Scientist: The target is an HD domain-containing protein from a Phycisphaerae bacterium: MANRVGDTRHEHRVMRIAVRLFDLLSDEHGLGHEHRRTLKLAAMLHDVGRMYGSRRHHIRGAKMILSAGPSLPLRQSERRIVAYLARHHRGAIPSQDEATLLADGDDPRAAHVLLAILRAADTLDNRKMLPPGLAIRLRGRRLRIRCHVRGQMRRARRVFRNRCKFEMLRRELGVRVRVRLRHCEESDLK

The starting design is an 89-residue minibinder: MSEEERKKAIEKAEKLISEMAKVDKKLEKSEANRVVKDENGKEKVVSDRKVSELEKRFAELSDALKALPDDPEAIAVVLALLASVFASS

The two are predicted to dock like this:
Amino acid sequence: MANRVGDTRHEHRVMRIAVRLFDLLSDEHGLGHEHRRTLKLAAMLHDVGRMYGSRRHHIRGAKMILSAGPSLPLRQSERRIVAYLARHHRGAIPSQDEATLLADGDDPRAAHVLLAILRAADTLDNRKMLPPGLAIRLRGRRLRIRCHVRGQMRRARRVFRNRCKFEMLRRELGVRVRVRLRHCEESDLK
Amino acid sequence: MSEEERKKAIEKAEKLISEMAKVDKKLEKSEANRVVKDENGKEKVVSDRKVSELEKRFAELSDALKALPDDPEAIAVVLALLASVFASS
């Protein structure tokens, strides 16, 4: 029986996708390398609450991050933002004035932008489908994503049918996301 | 689980995560899954052979982490270490 570390490959793939989106949207968000690091941490930790089951794992994960001792060497402000991201990566999109878990002096806009990116990246590596090939382009304020599906198209269509996770990119950055699904077979380079 | 067994598991995890970080750094230099067209115009996902080998190695190391003893305190430390190492690269 696999231990509760779980499938760290998902978190790692989400981190890589999130960073691609962050860098691609650099002109839109204006955030720097400190927030890029925060996003990477949040991606690697967003499912830590699944350690004790999948029900409400995002709430549990946020509490674990906030209460972690010196083994997680983060400043308290960075820890609060990472916990916010873990708390809200699932469920309803928080309102624009939501600042639960944040303190005075924290930047709610930065937290919301990072959350928009994390939710989008998590959708693109949804656990219900095999990891797809992704071609991502930004033209103006349109983020065009071609998702090359391995395995069953039906699973990918289900993932992308109800897409409130991309709505946050529109809300926070004025970026509209279009995902097109293509069935594609993997082949080696010659 | 004894304190000594926990310490041993964490030390093994540290070595595995160090290797995963080396593999990840090499992956950052690589074009992962490329979309190309074949001679019939059909789009395909193509993996560079070296990228595919690195992805396989990463999966093997991830599987080795899963095989460590299921101790909640050790797992929490392992996940924190994993996140810190990957965020720093």

How does it sit?

Colleague: The binder's third helix lays Leu79, Leu82, Ala83 and Phe86 against a hydrophobic patch around target Met44, Leu45 and Val48. Its second helix meets the target's N-terminal region, and its strands lie near target His148. Every structure and binding effect here is a computational judgment from a modelled interface, not a measurement.

Scientist: Take p.Leu27Ile/p.Leu65Ala/p.Leu82Tyr. Leu27 grazes target Arg16, Leu65 hydrogen-bonds to Asn3's backbone or through its own, and Leu82 rests against Thr8 and Met44.

Colleague: That mutant comes out far behind in the prediction, with no reliable placement. Tyrosine may overfill Leu82's space, but no mutation is isolated.

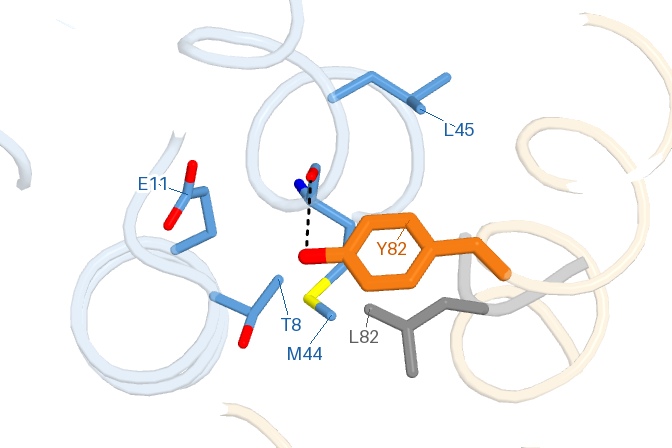
Binder p.Leu82Tyr near target Thr8, Glu11, Met44 and Leu45, with the old side chain gray, the new one orange and target residues blue. Only one of the repeated predictions is pictured each time, with dashes for its possible hydrogen bonds; some don't hold up in repeat predictions, and the text doesn't count them.

Scientist: What about p.Asp24Ser/p.Glu31Asp/p.Ser84Thr? Asp24 hydrogen-bonds to target His12, Glu31 has no steady partner, and Ser84 brushes Leu41 and Pro73.

Colleague: It is expected to be a stronger binder and becomes the running best. Ser24 keeps the His12 bond, Asp31 pairs with Arg20, and Thr84 meets Pro73. Binder Glu28 also gains salt bridges to Arg36 and Lys40. Better charge pairing may help, though the mutations share the credit.

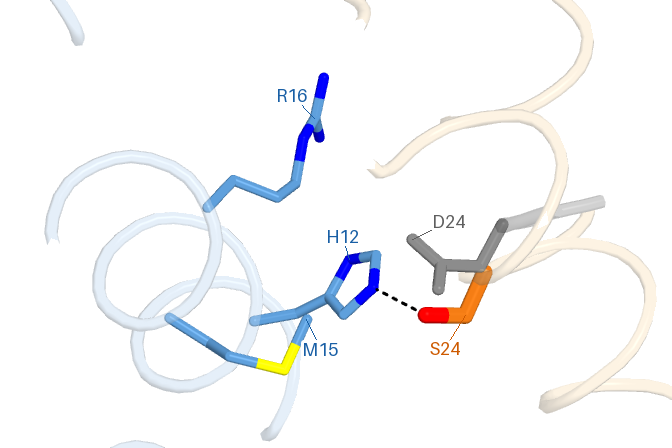
Binder p.Asp24Ser near target His12, Met15 and Arg16.

Scientist: And p.Ala59Arg, where the alanine touches target Arg9?

Colleague: The prediction is about level, so the running best stands. Arg59 still touches Arg9, and any added contact may be offset by their like charges.

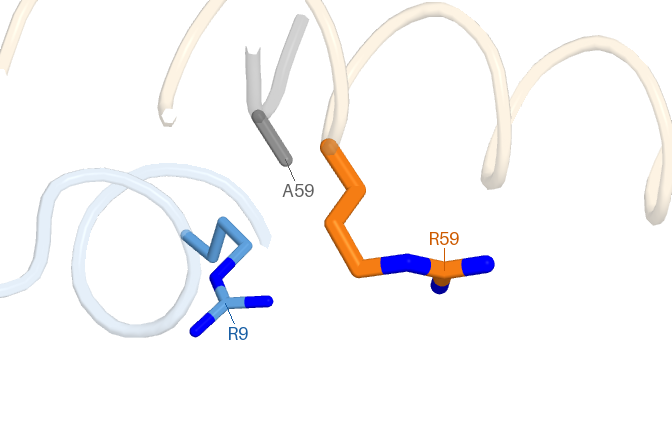
Binder p.Ala59Arg beside target Arg9.

Scientist: Consider p.Val35Thr/p.Glu43Thr/p.Ala83Met. Val35 contacts target His148, Glu43 pairs with Arg146, and Ala83 sits against Leu45.

Colleague: Expected binding is much the same, so none is kept. The pose shifts: Thr35 hydrogen-bonds to Arg20, Thr43 meets Ala135, and Met83 reaches Leu41, Met44, Leu45 and Leu72. Broader hydrophobic contact may balance the salt bridges lost from binder positions 28 and 43.

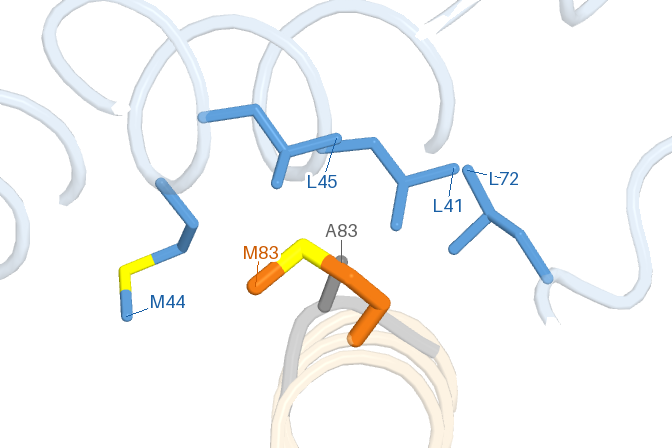
Binder p.Ala83Met among target Leu41, Met44, Leu45 and Leu72.

Scientist: How about p.Lys44Glu/p.Arg49Phe/p.Phe86Arg? Lys44 has no steady contact, Arg49 skims target Lys190, and Phe86 lies against His12 and Met44.

Colleague: It falls far behind in the prediction, without a dependable pose. Putting a charge into Phe86's largely hydrophobic site is the likeliest cause, though the other mutations could contribute.

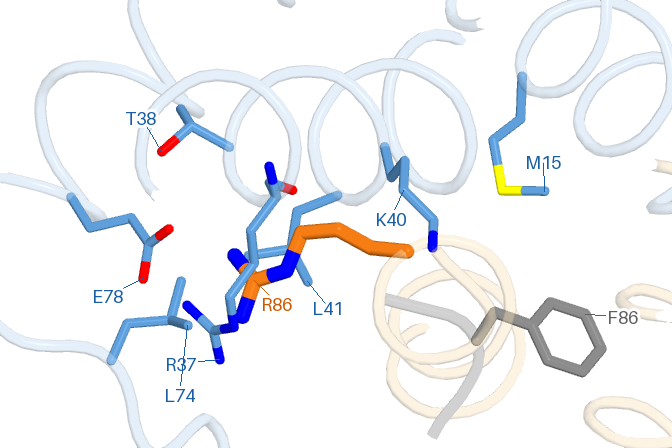
Binder p.Phe86Arg, overlaid on the earlier pose, near target Met15, Arg37, Lys40 and Leu41.

Scientist: Then p.Asp31Lys, replacing the partner of target Arg20?

Colleague: A much weaker binder is expected, and no convincing complex forms. Lysine would face Arg16 and Arg20, probably turning attraction into repulsion.

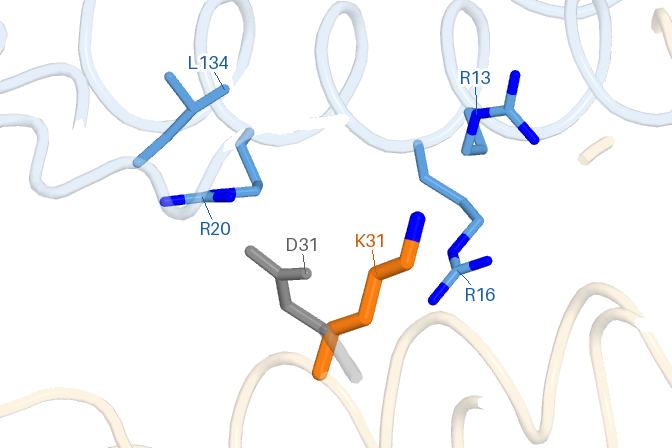
Binder p.Asp31Lys, overlaid on the earlier pose, near target Arg13, Arg16, Arg20 and Leu134.

Scientist: What of p.Ser24Lys? The serine hydrogen-bonds to target His12.

Colleague: This comes out far behind in the prediction, with its placement uncertain. Aspartate and serine both fit beside His12, so lysine is probably too long, unsuitably charged, or both.

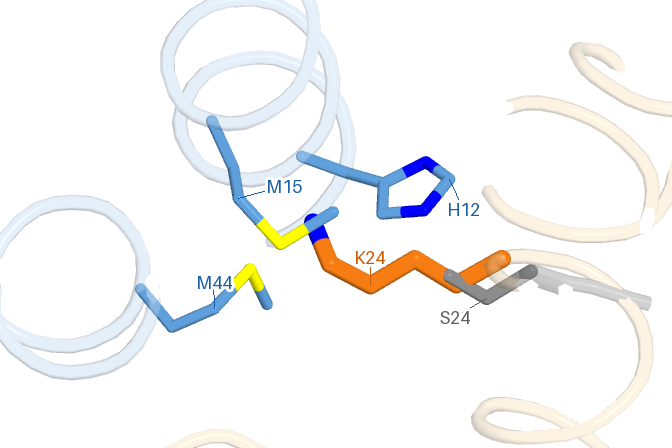
Binder p.Ser24Lys, overlaid on the earlier pose, near target His12, Met15 and Met44.

Scientist: And p.Ser88Asn, where the serine has no lasting target contact?

Colleague: It comes out ahead in the prediction and is the new running best. Asn88 hydrogen-bonds to target Arg37, plausibly because its amide reaches farther than serine's hydroxyl. Binder Asp31 also switches from Arg20 to Arg16.

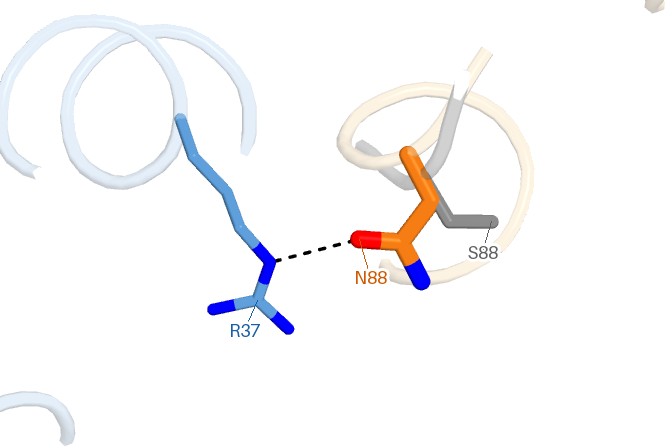
Binder p.Ser88Asn beside target Arg37.

Scientist: Take p.Leu27Met/p.Arg34Phe/p.Leu68Phe. Leu27 leans on target Arg16, Arg34 has no steady partner, and Leu68 makes a backbone hydrogen bond with Asn3.

Colleague: Predicted binding hardly moves, and the running best stays. Met27 keeps Arg16, Phe34 meets Arg20, and Phe68 meets Val5. These contacts may merely compensate for binder Asp31 and Glu55 losing their salt bridges to Arg16.

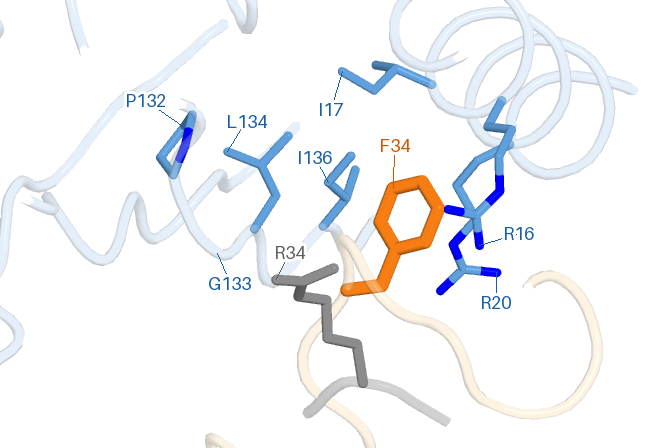
Binder p.Arg34Phe near target Arg16, Ile17, Arg20 and Leu134.

Scientist: What does p.Phe58Tyr do? The ring rests against target Arg9 and His12.

Colleague: It is expected to be a weaker binder. Tyr58 keeps those neighbors, but its hydroxyl gains no bond, while binder Leu65 and Lys66 lose backbone bonds with Asn3. An unpaired hydroxyl may be costly in this setting.

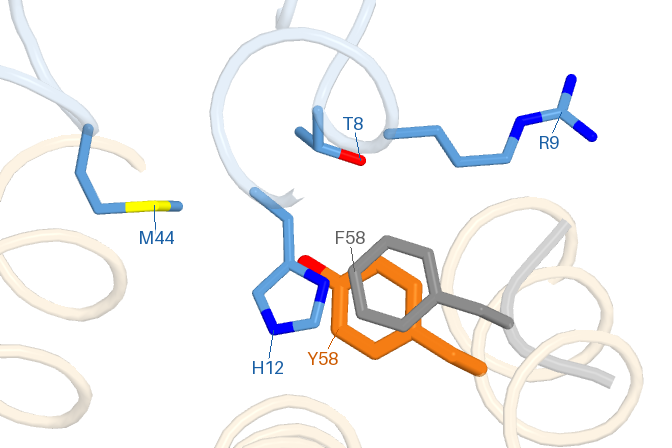
Binder p.Phe58Tyr near target Thr8, Arg9, His12 and Met44.

Scientist: And p.Ala83Val, at the alanine against target Leu45?

Colleague: The prediction puts it behind, although Val83 touches Leu41, Leu45, Leu72, Pro73 and Leu74. Flexible methionine was tolerated in a combined mutant, so the trouble may be valine's rigid branching, which also suits helices poorly.

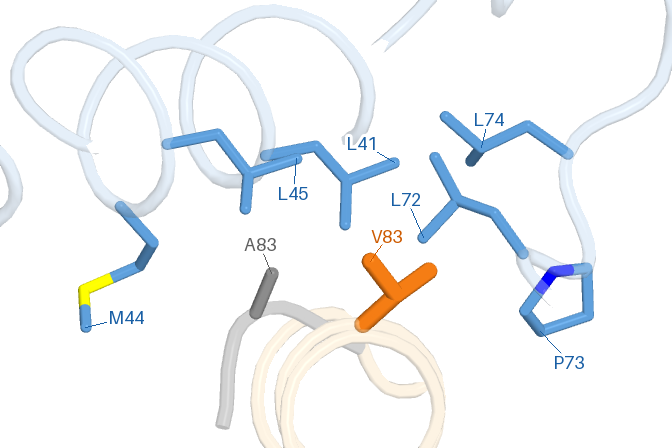
Binder p.Ala83Val among target Leu41, Met44, Leu45, Leu72, Pro73 and Leu74.

Scientist: How about p.Ala87Leu? The alanine nestles against target Lys40 and Leu41.

Colleague: Expect a far weaker binder. Leu87 contacts Arg37 instead, and distant backbone bonds with Asn3 disappear. The larger side chain probably keeps the helix from seating closely.

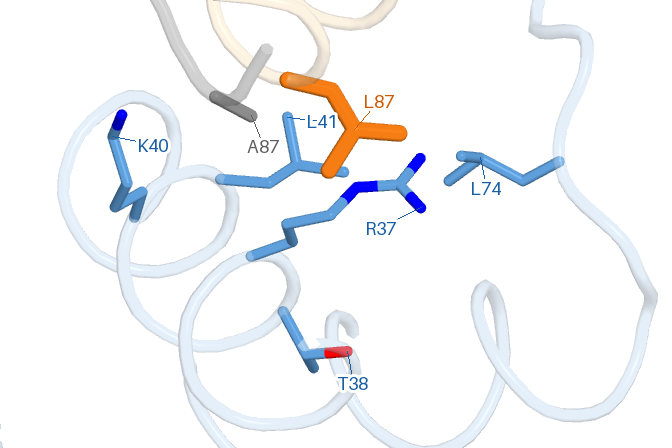
Binder p.Ala87Leu near target Arg37, Thr38, Lys40, Leu41 and Leu74.

Scientist: Consider p.Lys37Phe/p.Lys66Pro/p.Ala87Gly. Lys37 has no steady contact, Lys66 makes backbone bonds with target Asn3 and lies near Arg9, and Ala87 touches Lys40 and Leu41.

Colleague: It comes out behind in the prediction, in a shifted pose. Phe37 meets Arg137 and Gly87 makes a backbone bond with Arg37, but Pro66 loses contact. Proline and glycine can both destabilize helices, so either might contribute.

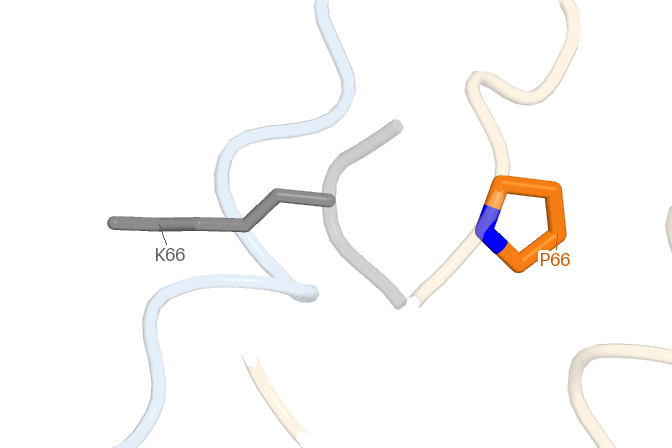
Binder p.Lys66Pro, with the old binder overlaid on the new pose and no target residue close enough to draw.

Scientist: What about p.Asp31Ile, replacing the salt bridge to target Arg16?

Colleague: The prediction is essentially unchanged, so aspartate stays. Ile31 only grazes Arg16. Apparently the bridge is dispensable, and avoiding positive charge here matters more than supplying an acid.

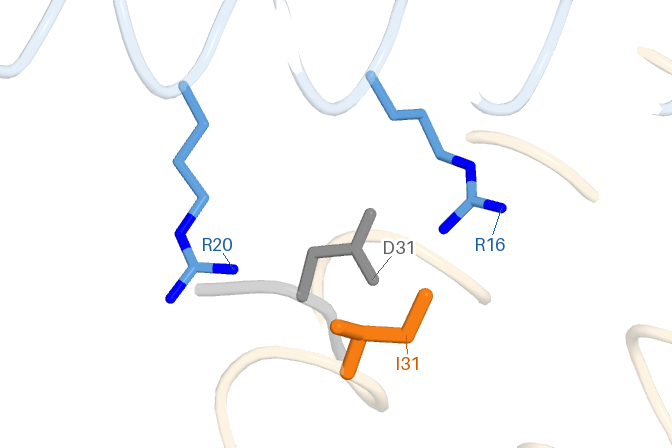
Binder p.Asp31Ile near target Arg16 and Arg20.

Scientist: And p.Phe58Tyr/p.Asp63Met/p.Ala87Val? Phe58 contacts target Arg9 and His12, Asp63 brushes Arg9, and Ala87 touches Lys40 and Leu41.

Colleague: That mutant lands far behind in the prediction. Tyr58 retains only His12, Met63 finds no steady partner, and Val87 retains only Leu41. Crowding at position 87 would fit the leucine result, but valine's share is not isolated.

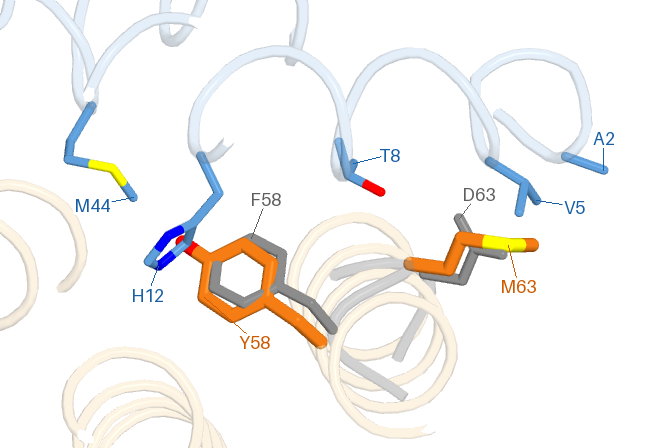
Binder p.Phe58Tyr/p.Asp63Met, with the old binder overlaid on the new pose, near target Ala2, Val5, Thr8, His12 and Met44.

Scientist: Then p.Glu43Asn? The glutamate now pairs with target Arg137 and Arg146.

Colleague: Weaker binding is expected. Shorter, neutral Asn43 holds neither. The earlier threonine mutant stayed level, but had other mutations and new contacts, so losing these bridges probably costs something unless compensated.

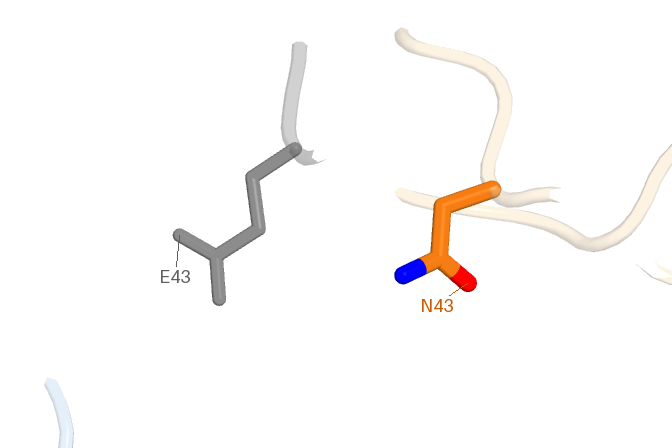
Binder p.Glu43Asn, with the old binder overlaid on the new pose and no target residue close enough to draw.

Scientist: Take p.Asp31Asn/p.Asp48Asn/p.Lys66Val. Asp31 pairs with target Arg16, Asp48 has no steady partner, and Lys66 makes backbone bonds with Asn3.

Colleague: The prediction puts it far behind. Neither asparagine holds a contact, Val66 just brushes Val5, and binder Leu65 and Leu68 also release Asn3. Since position 31 tolerates neutral isoleucine, valine disturbing the second helix is plausible, though unproven.

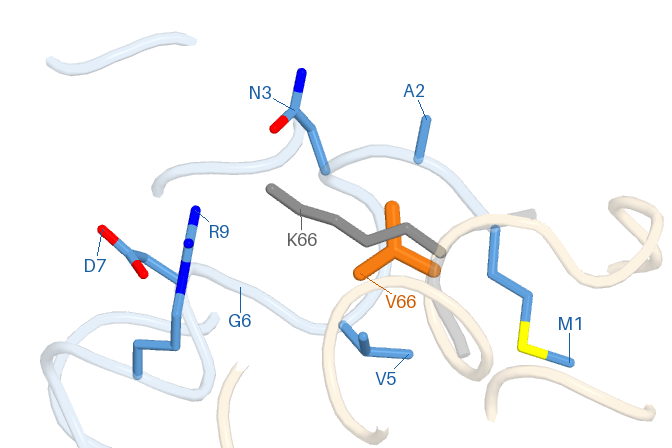
Binder p.Lys66Val near target Asn3, Val5, Gly6, Asp7 and Arg9.

Scientist: How about p.Arg34Gly/p.Phe58Tyr/p.Ala76Phe? Arg34 has no steady contact, Phe58 rests against target Arg9 and His12, and Ala76 skims Ser71.

Colleague: It is expected to be a stronger binder and becomes the running best. Phe76 reaches Val48, Met64, Ala68 and Ser71, Tyr58 now hydrogen-bonds to Thr8, and Gly34 makes no steady contact. Backbone bonds with Asn3 are lost here too, so they seem not to be essential. Tyr58 alone fell behind, making Phe76's hydrophobic contacts an attractive explanation, but nothing isolates them.

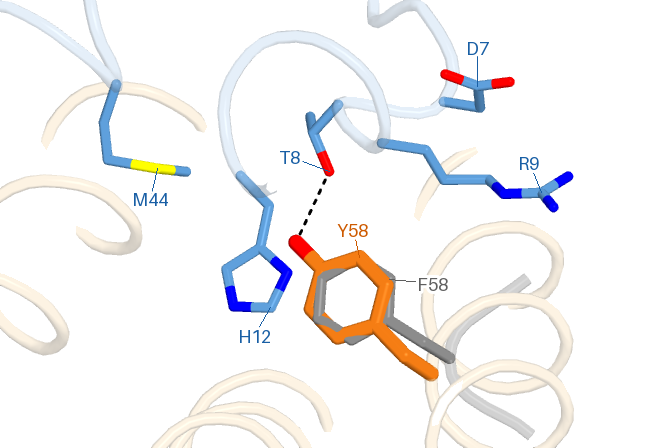
Binder p.Phe58Tyr near target Asp7, Thr8, Arg9, His12 and Met44.

Scientist: Which design is best overall?

Colleague: That one, which comes out far ahead of the start in the prediction and has a confidently modelled interface. It carries p.Asp24Ser/p.Glu31Asp/p.Arg34Gly/p.Phe58Tyr/p.Ala76Phe/p.Ser84Thr/p.Ser88Asn.

Its sequence is: MSEEERKKAIEKAEKLISEMAKVSKKLEKSDANGVVKDENGKEKVVSDRKVSELEKRYAELSDALKALPDDPEAIFVVLALLATVFANS

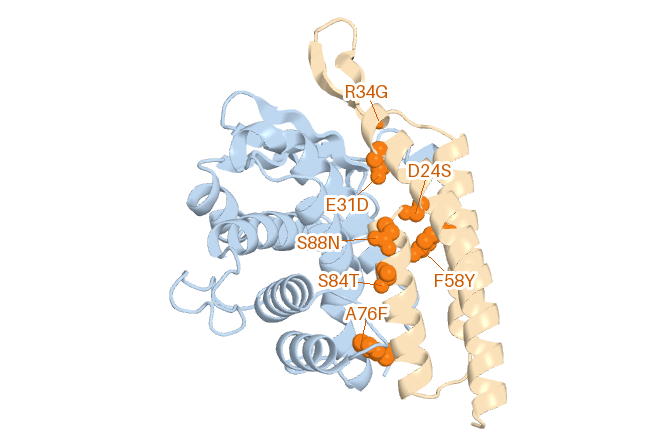
The whole final complex, with the target pale blue, the binder pale orange and side chains that differ from the start as orange spheres.

Scientist: So what does this target want from a binder?

Colleague: The predictions favor a closely fitted hydrophobic helix, with binder Phe76, Leu82 and Phe86 covering the surface from target Met64 and Val48 to Met44 and Met15. Alanine suits binder positions 83 and 87. Around that core, they favor a small polar residue at 24 and an aromatic at 58 for target His12, asparagine at 88 for Arg37, and acids at 28 and 43 for the target's basic side chains. They disfavor lysine at 24 or 31, valine at 83 and bulk at 87. On the less certain evidence of combined mutants, they also disfavor tyrosine at 82, arginine at 86, and proline or valine at 66.